Q: The target is a Roadblock/LAMTOR2 domain-containing protein from Acidithiobacillus: MRPLAGQGEEMDKSAACRQEARELMQRFPTVQGWALMSRDGIVMLAQLPPAVDEDLLGTLGAALISLSDRWAESRDACTTEYILLGDCRYRHLFLPAGGEGILALFLDVKGDWNSVVAASCMLAERMGQVLELA

The starting design is a 68-residue minibinder: FELAGGKFKSAEELAKYLEDDARELFPNATVKAEVLERDGRTYILVTIEENGIVARHFFRVKEAGESN

The two are predicted to dock like this:
């Protein structure tokens, strides 16, 4: 029953990623939202704060990560760890999620973003691995 | 030399090149690059500010012999 396996695999990946993100949010209340997107800027999974424009978020995250990666590759001496973007309401953390994905986190602007970075990198790596499973 | 590729004398030299790249890409922005040491690793933070929007790019400096 290969057709059911395809849908079942997509639901399993979605559930695994949502569980990992829920655990992060429970551990770090300053994390108020998240999105997992493709390198093309398509948001695949998310739990977003109110009024966030999903399409704009996807486009912004893809553009930022693509620029940062090309930048790092041109010098062949460094690699992108993460990108932090601030506005008046949130700090946005964009992290590579394997070769195919990008994790975006929405942190309270007054929260301690530095304490969350290590766990966020681990989450992004795990989500990237989930995306690559057949 | 400890930087990947062996082309740079120091992390500060690499930071200057990244800063110059950012100024070329964003000619109207305020750009600053700085070397940070954290948890035994060297990072370069490039901060780009334009029109009240601040973006911070954290790059990890590669160890000698490391590839992407």
């Amino acid at each position: 029953m290969r057709p059911l396996a395809g849908q079942g695999e997509e639901m399993d990946k979605s559930a695994a990623c949502r569980q990992e993100a829920r655990e992060l949010m429970q551990r770090f209340p300053t994390v108020q939202g998240w999105a997992l997107m493709s390198r093309d800027g398509i948001v695949m999974l998310a739990q977003l704060p109110p009024a966030v424009d999903e399409d704009l978020l996807g486009t912004l995250g893809a553009a930022l990560i693509s620029l940062s990666d090309r930048w790092a590759e041109s010098r062949d001496a460094c690699t992108t760890e993460y990108i932090l973007l601030g506005d008046c309401r949130y700090r946005h953390l964009f992290l590579p999620a394997g070769g195919e994905g990008i994790l975006a986190l929405f942190l309270d602007v007054k929260g301690d973003w530095n304490s969350v970075v290590a766990a966020s990198c681990m989450l992004a790596e795990r989500m990237g691995q989930v995306l690559e499973l057949a | 030399f400890e930087l990947a590729g062996g082309k740079f004398k120091s992390a500060e030299e690499l930071a200057k090149y990244l800063e110059d790249d950012a100024r070329e890409l964003f000619p109207n922005a305020t750009v600053k690059a700085e070397v940070l040491e954290r948890d035994g690793r060297t990072y370069i933070l490039v901060t780009i500010e334009e029109n009240g929007i601040v973006a911070r790019h954290f790059f990890r400096v590669k160890e000698a012999g490391e590839s992407n």

How does it sit on the target?

A: All structures and binding outcomes here are computed, not measured. The binder's third strand pairs with a target strand, making backbone hydrogen bonds to T79, E81, Y82, L84 and G86. Beside this pairing, W71 projects from a target helix into a cluster of binder residues: L18, D21 and A22 of the first helix, V46 and I48 of the second strand, and H57 and F59 of the third. Binder D21 also forms a salt bridge with target R75.

Q: Does the binder mutation R56L cost anything in binding?

A: No, it gains predicted binding. On the third strand, leucine keeps arginine's backbone hydrogen bond and packing with target L84, and adds contact with target W113. A nonpolar side chain probably suits these hydrophobic neighbours better than a charged one. This mutant becomes the parent sequence.

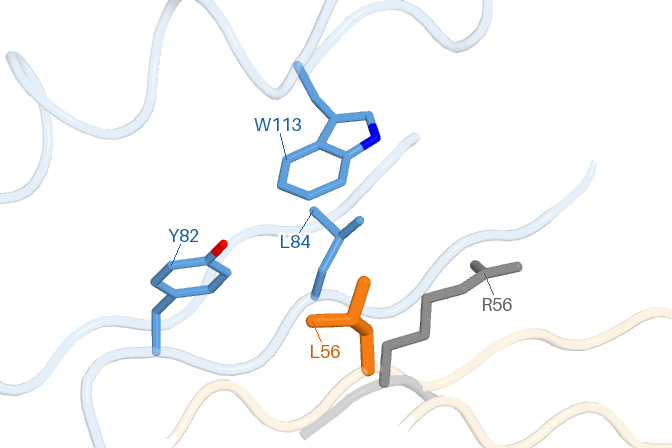
R56L is shown with target Y82, L84 and W113, the old side chain in gray, the new one in orange and the target's residues in blue. Here and below, any dashes link polar atoms that lie close in one sampled model; the text counts only contacts that most of the models share.

Q: Does the L56Y mutant bind more tightly than the parent sequence?

A: No, less tightly, as modelled. Tyrosine holds on to target L84 but loses W113, and binder H57 loses its hydrogen bond to target S68. The large, rigid ring may fit this spot less comfortably. Leucine stays.

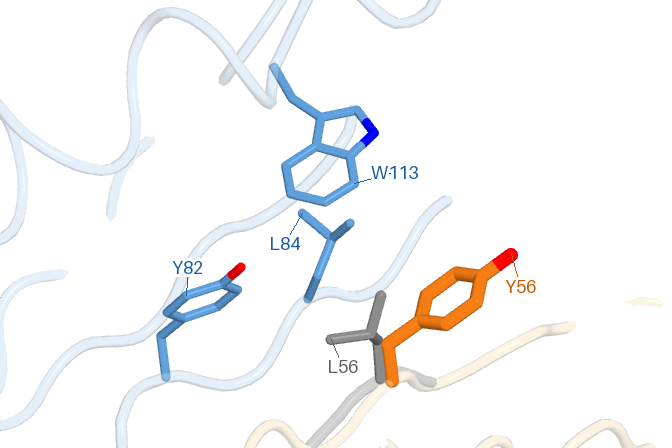
L56Y appears beside target Y82, L84 and W113.

Q: Does L56V improve affinity?

A: Yes, computed affinity improves. Valine keeps the backbone bond to target L84 but gives up packing against L84 and W113, while binder F58 picks up contact with W113. The contacts alone don't explain the gain, though valine's preference for strands may contribute. V56 is carried forward.

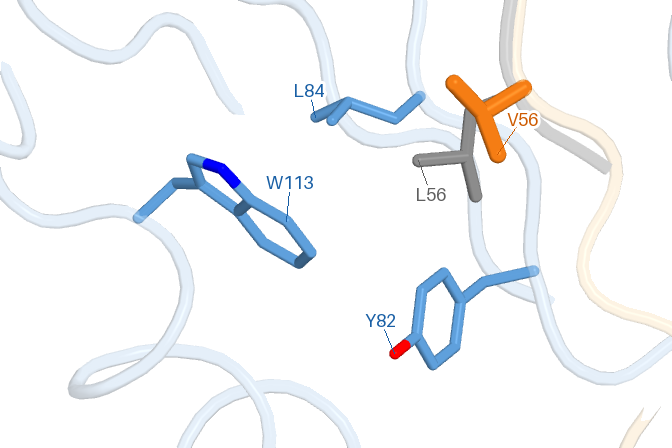
L56V is drawn with target Y82, L84 and W113.

Q: What does A22E do to binding?

A: Decline, and a large one, in the prediction. Alanine on the first helix rests against target W71. With glutamate, the binder cannot be placed reliably, so its new contacts are unknown. A longer, charged side chain is probably hard to accommodate against the tryptophan ring. Alanine stays.

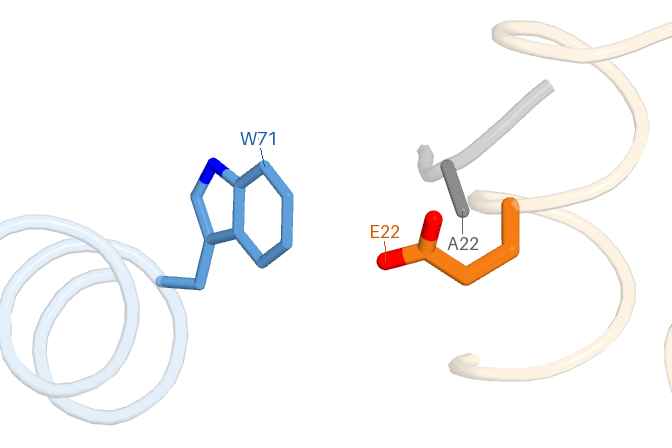
A22E is shown with target W71.

Q: Is any binding lost with L3I?

A: No, binding is predicted to rise. In this loop near the binder's N-terminus, leucine only grazes target A77, whereas isoleucine settles against it. Branching nearer the backbone may suit that small nonpolar surface. Elsewhere, binder R60 gains contact with target T79, and binder K62 loses its salt bridge to target D76. I3 joins the parent sequence.

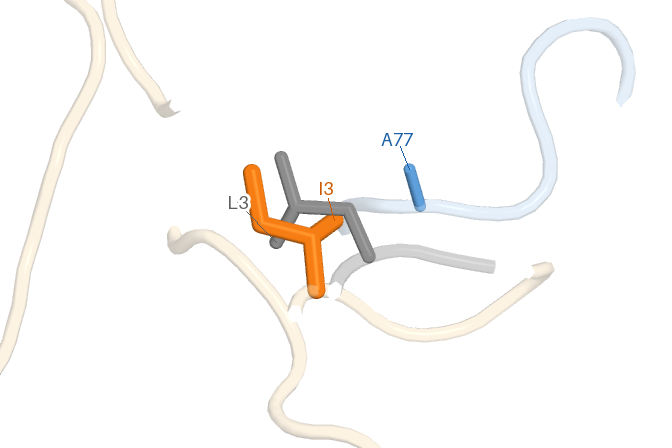
L3I appears next to target A77.

Q: Does the H57F mutant hold the target more tightly than the parent sequence?

A: Yes, it is expected to. This third-strand position gives up a hydrogen bond to target S68, but still lies against S68, W71 and I83 and now reaches L67. In such largely hydrophobic surroundings, a nonpolar ring seems worth more than the polar bond. F57 is kept.

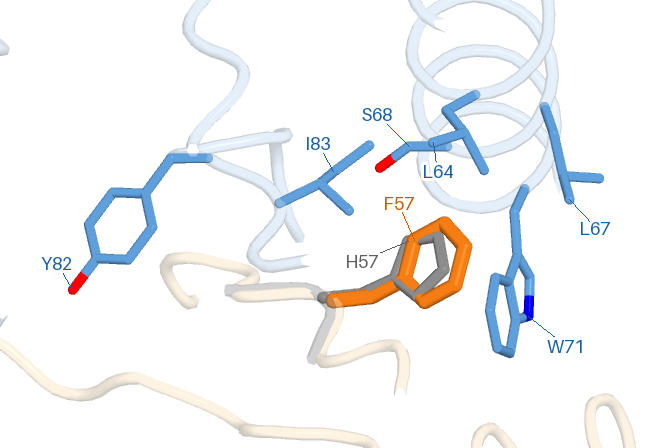
H57F is shown among target L64, L67, S68, W71, Y82 and I83.

Q: Is affinity any better with F59S?

A: No, predicted affinity drops sharply. Phenylalanine, also on the third strand, contacts target W71, A72 and C78. Serine keeps only C78 and adds a hydrogen bond to target T80, while binder D21 loses its packing with W71 and its salt bridge to R75. Removing the ring probably leaves a hollow that new polar contacts cannot offset. F59 stays.

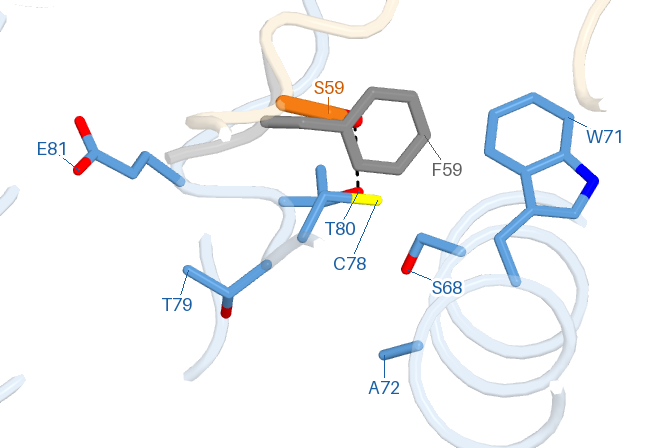
F59S is drawn with target residues including W71, A72, C78 and T80.

Q: What is the binding consequence of R38A?

A: None, to judge by the prediction. Arginine on the first strand hydrogen-bonds to target N114, and alanine makes no lasting contact with the target. That bond apparently adds little, perhaps because water can replace it. The parent sequence is unchanged.

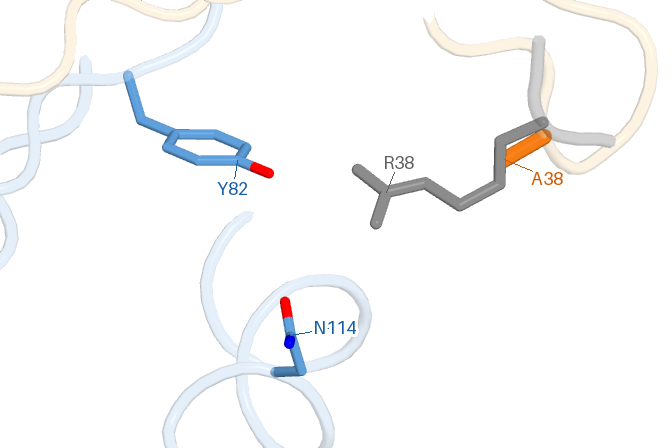
R38A appears with target Y82 and N114.

Q: Does I53R carry a cost in binding?

A: No, modelled binding holds about level. Isoleucine on the third strand only brushes target L85, G86 and D87, and arginine likewise skims G86 and D87, forming no salt bridge with the aspartate. Neither seems engaged enough to matter, and I53 remains.

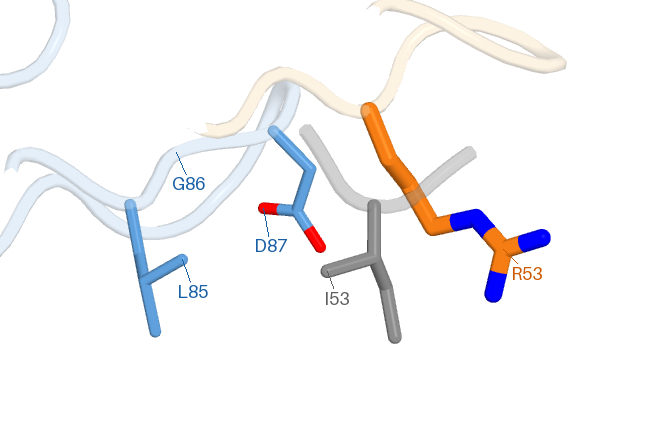
I53R is shown beside target L85, G86 and D87.

Q: Is the L18F mutant a tighter binder than the parent sequence?

A: No, it is predicted to be weaker. Leucine on the first helix meets target W71, while phenylalanine touches R75 and C78 as well. The added contacts don't explain the loss, but the bulkier ring may crowd an already filled space. Leucine stays.

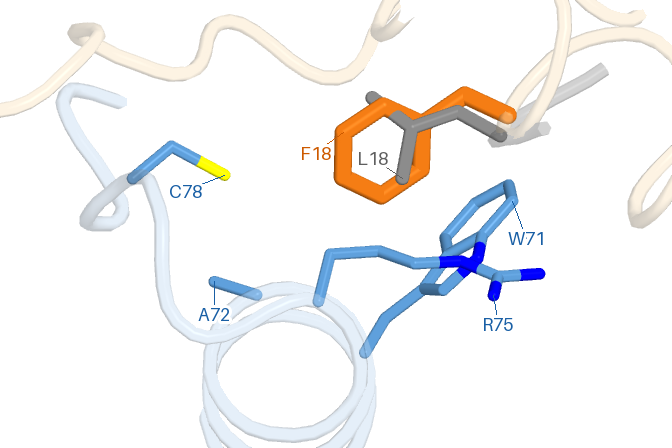
L18F is drawn with target W71, A72, R75 and C78.

Q: Does R38S raise affinity for the target?

A: No, computed affinity is about steady. Like alanine, serine loses the hydrogen bond to target N114 and finds no stable replacement, which again suggests that this bond is dispensable. The parent sequence keeps R38.

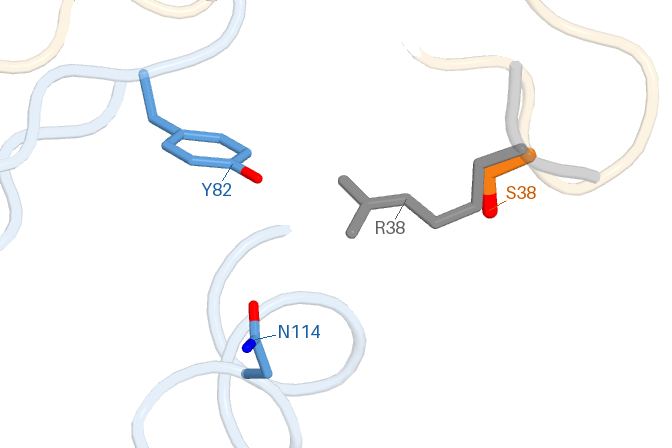
R38S is shown with target Y82 and N114.

Q: What verdict describes the effect of V56L?

A: Neutral, as modelled. Leucine keeps the backbone bond and regains packing against target L84 and W113, while binder F57 loses target L67. Valine's earlier advantage does not show now that I3 and F57 are present, so the preference may depend on the surrounding sequence. V56 remains.

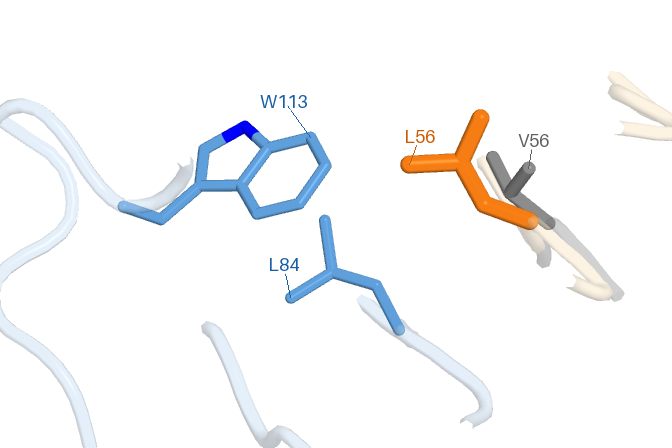
V56L appears beside target L84 and W113.

Q: Does F58L sacrifice any binding?

A: No, predicted binding is much the same. Leucine preserves the third strand's backbone bonds to target E81 and Y82 and still leans on Y82, trading contact with W113 for E81. The strand pairing may matter more here than the aromatic ring. F58 is retained.

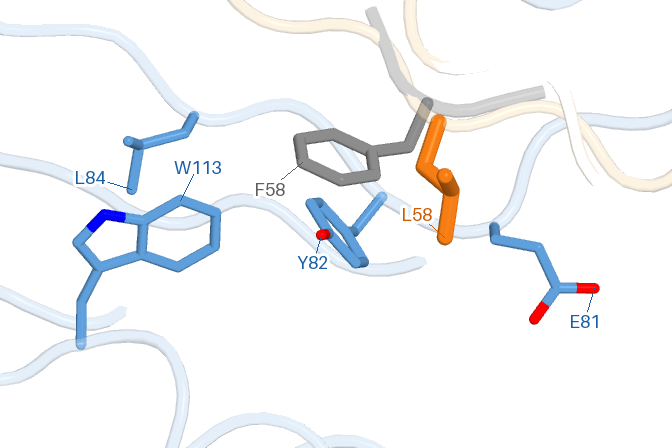
F58L is drawn with target E81, Y82, L84 and W113.

Q: Does G52I make binding tighter than in the parent sequence?

A: No, looser, according to the prediction. This loop glycine lightly touches target G86 and D87, and isoleucine adds only a glancing contact with C88. The contacts offer no explanation, though the loop may need a backbone shape that glycine adopts more easily. Glycine stays.

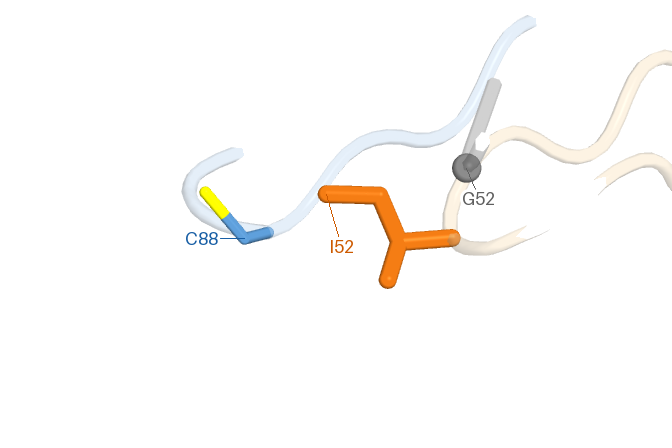
G52I is shown near target C88.

Q: Does affinity improve with K62A?

A: No, expected affinity falls. Alanine in this binder loop keeps the backbone bond and packing with target A77, but loses lysine's contacts with C78 and T79. Lysine has no salt bridge in the parent sequence, so the loss more likely reflects packing by its long side chain. K62 stays.

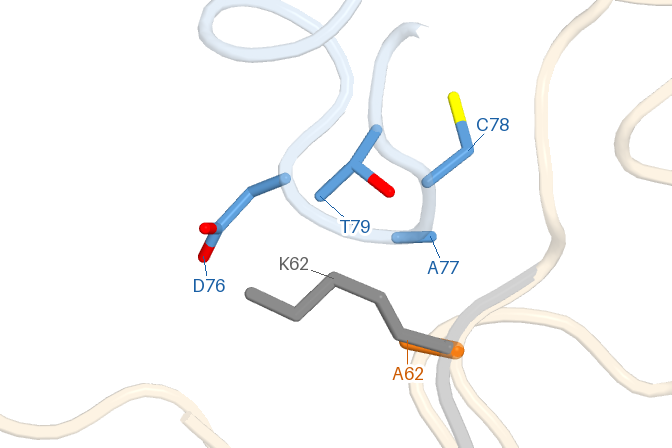
K62A appears with target D76, A77, C78 and T79.

Q: What change in binding comes with D21E?

A: None of note is predicted. Aspartate on the first helix hydrogen-bonds to target W71 and forms a salt bridge with R75; glutamate loses both but still rests against W71. Binder K7 and F8 gain contact with R75, and binder Y17 bonds to target S74, which may compensate. D21 remains.

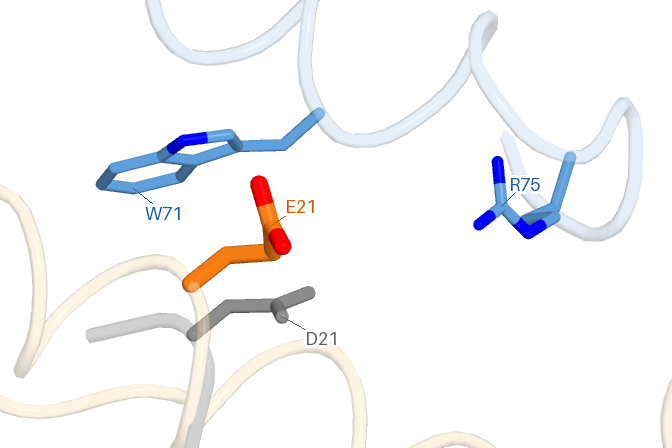
D21E is drawn with target W71 and R75.

Q: Which design comes out best overall?

A: The one carrying L3I, R56V and H57F, which has a confidently modelled interface and is predicted to bind far better than the start: FEIAGGKFKSAEELAKYLEDDARELFPNATVKAEVLERDGRTYILVTIEENGIVAVFFFRVKEAGESN

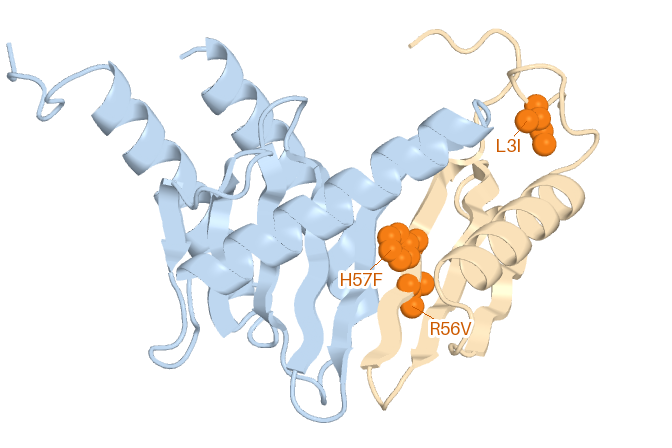
The whole final complex is shown with the target in pale blue, the binder in pale orange and the side chains that differ from the start as orange spheres.

Q: What does this target want from a binder?

A: The predictions favor a strand paired along target T79 to G86, with closely fitted nonpolar side chains around target W71. On the binder, that means phenylalanine at 57 and 59, a small alanine at 22, and leucine rather than phenylalanine at 18. Position 56 does best with valine or leucine. Along target A77 to T79, they favor binder I3 and the long side chain of K62.

Binder positions 21, 38, 53 and 58 tolerate the mutations tried. The changes to avoid most are glutamate at 22 and serine at 59, which bring the largest predicted losses, followed by tyrosine at 56, phenylalanine at 18, alanine at 62 and isoleucine in place of the loop glycine at 52.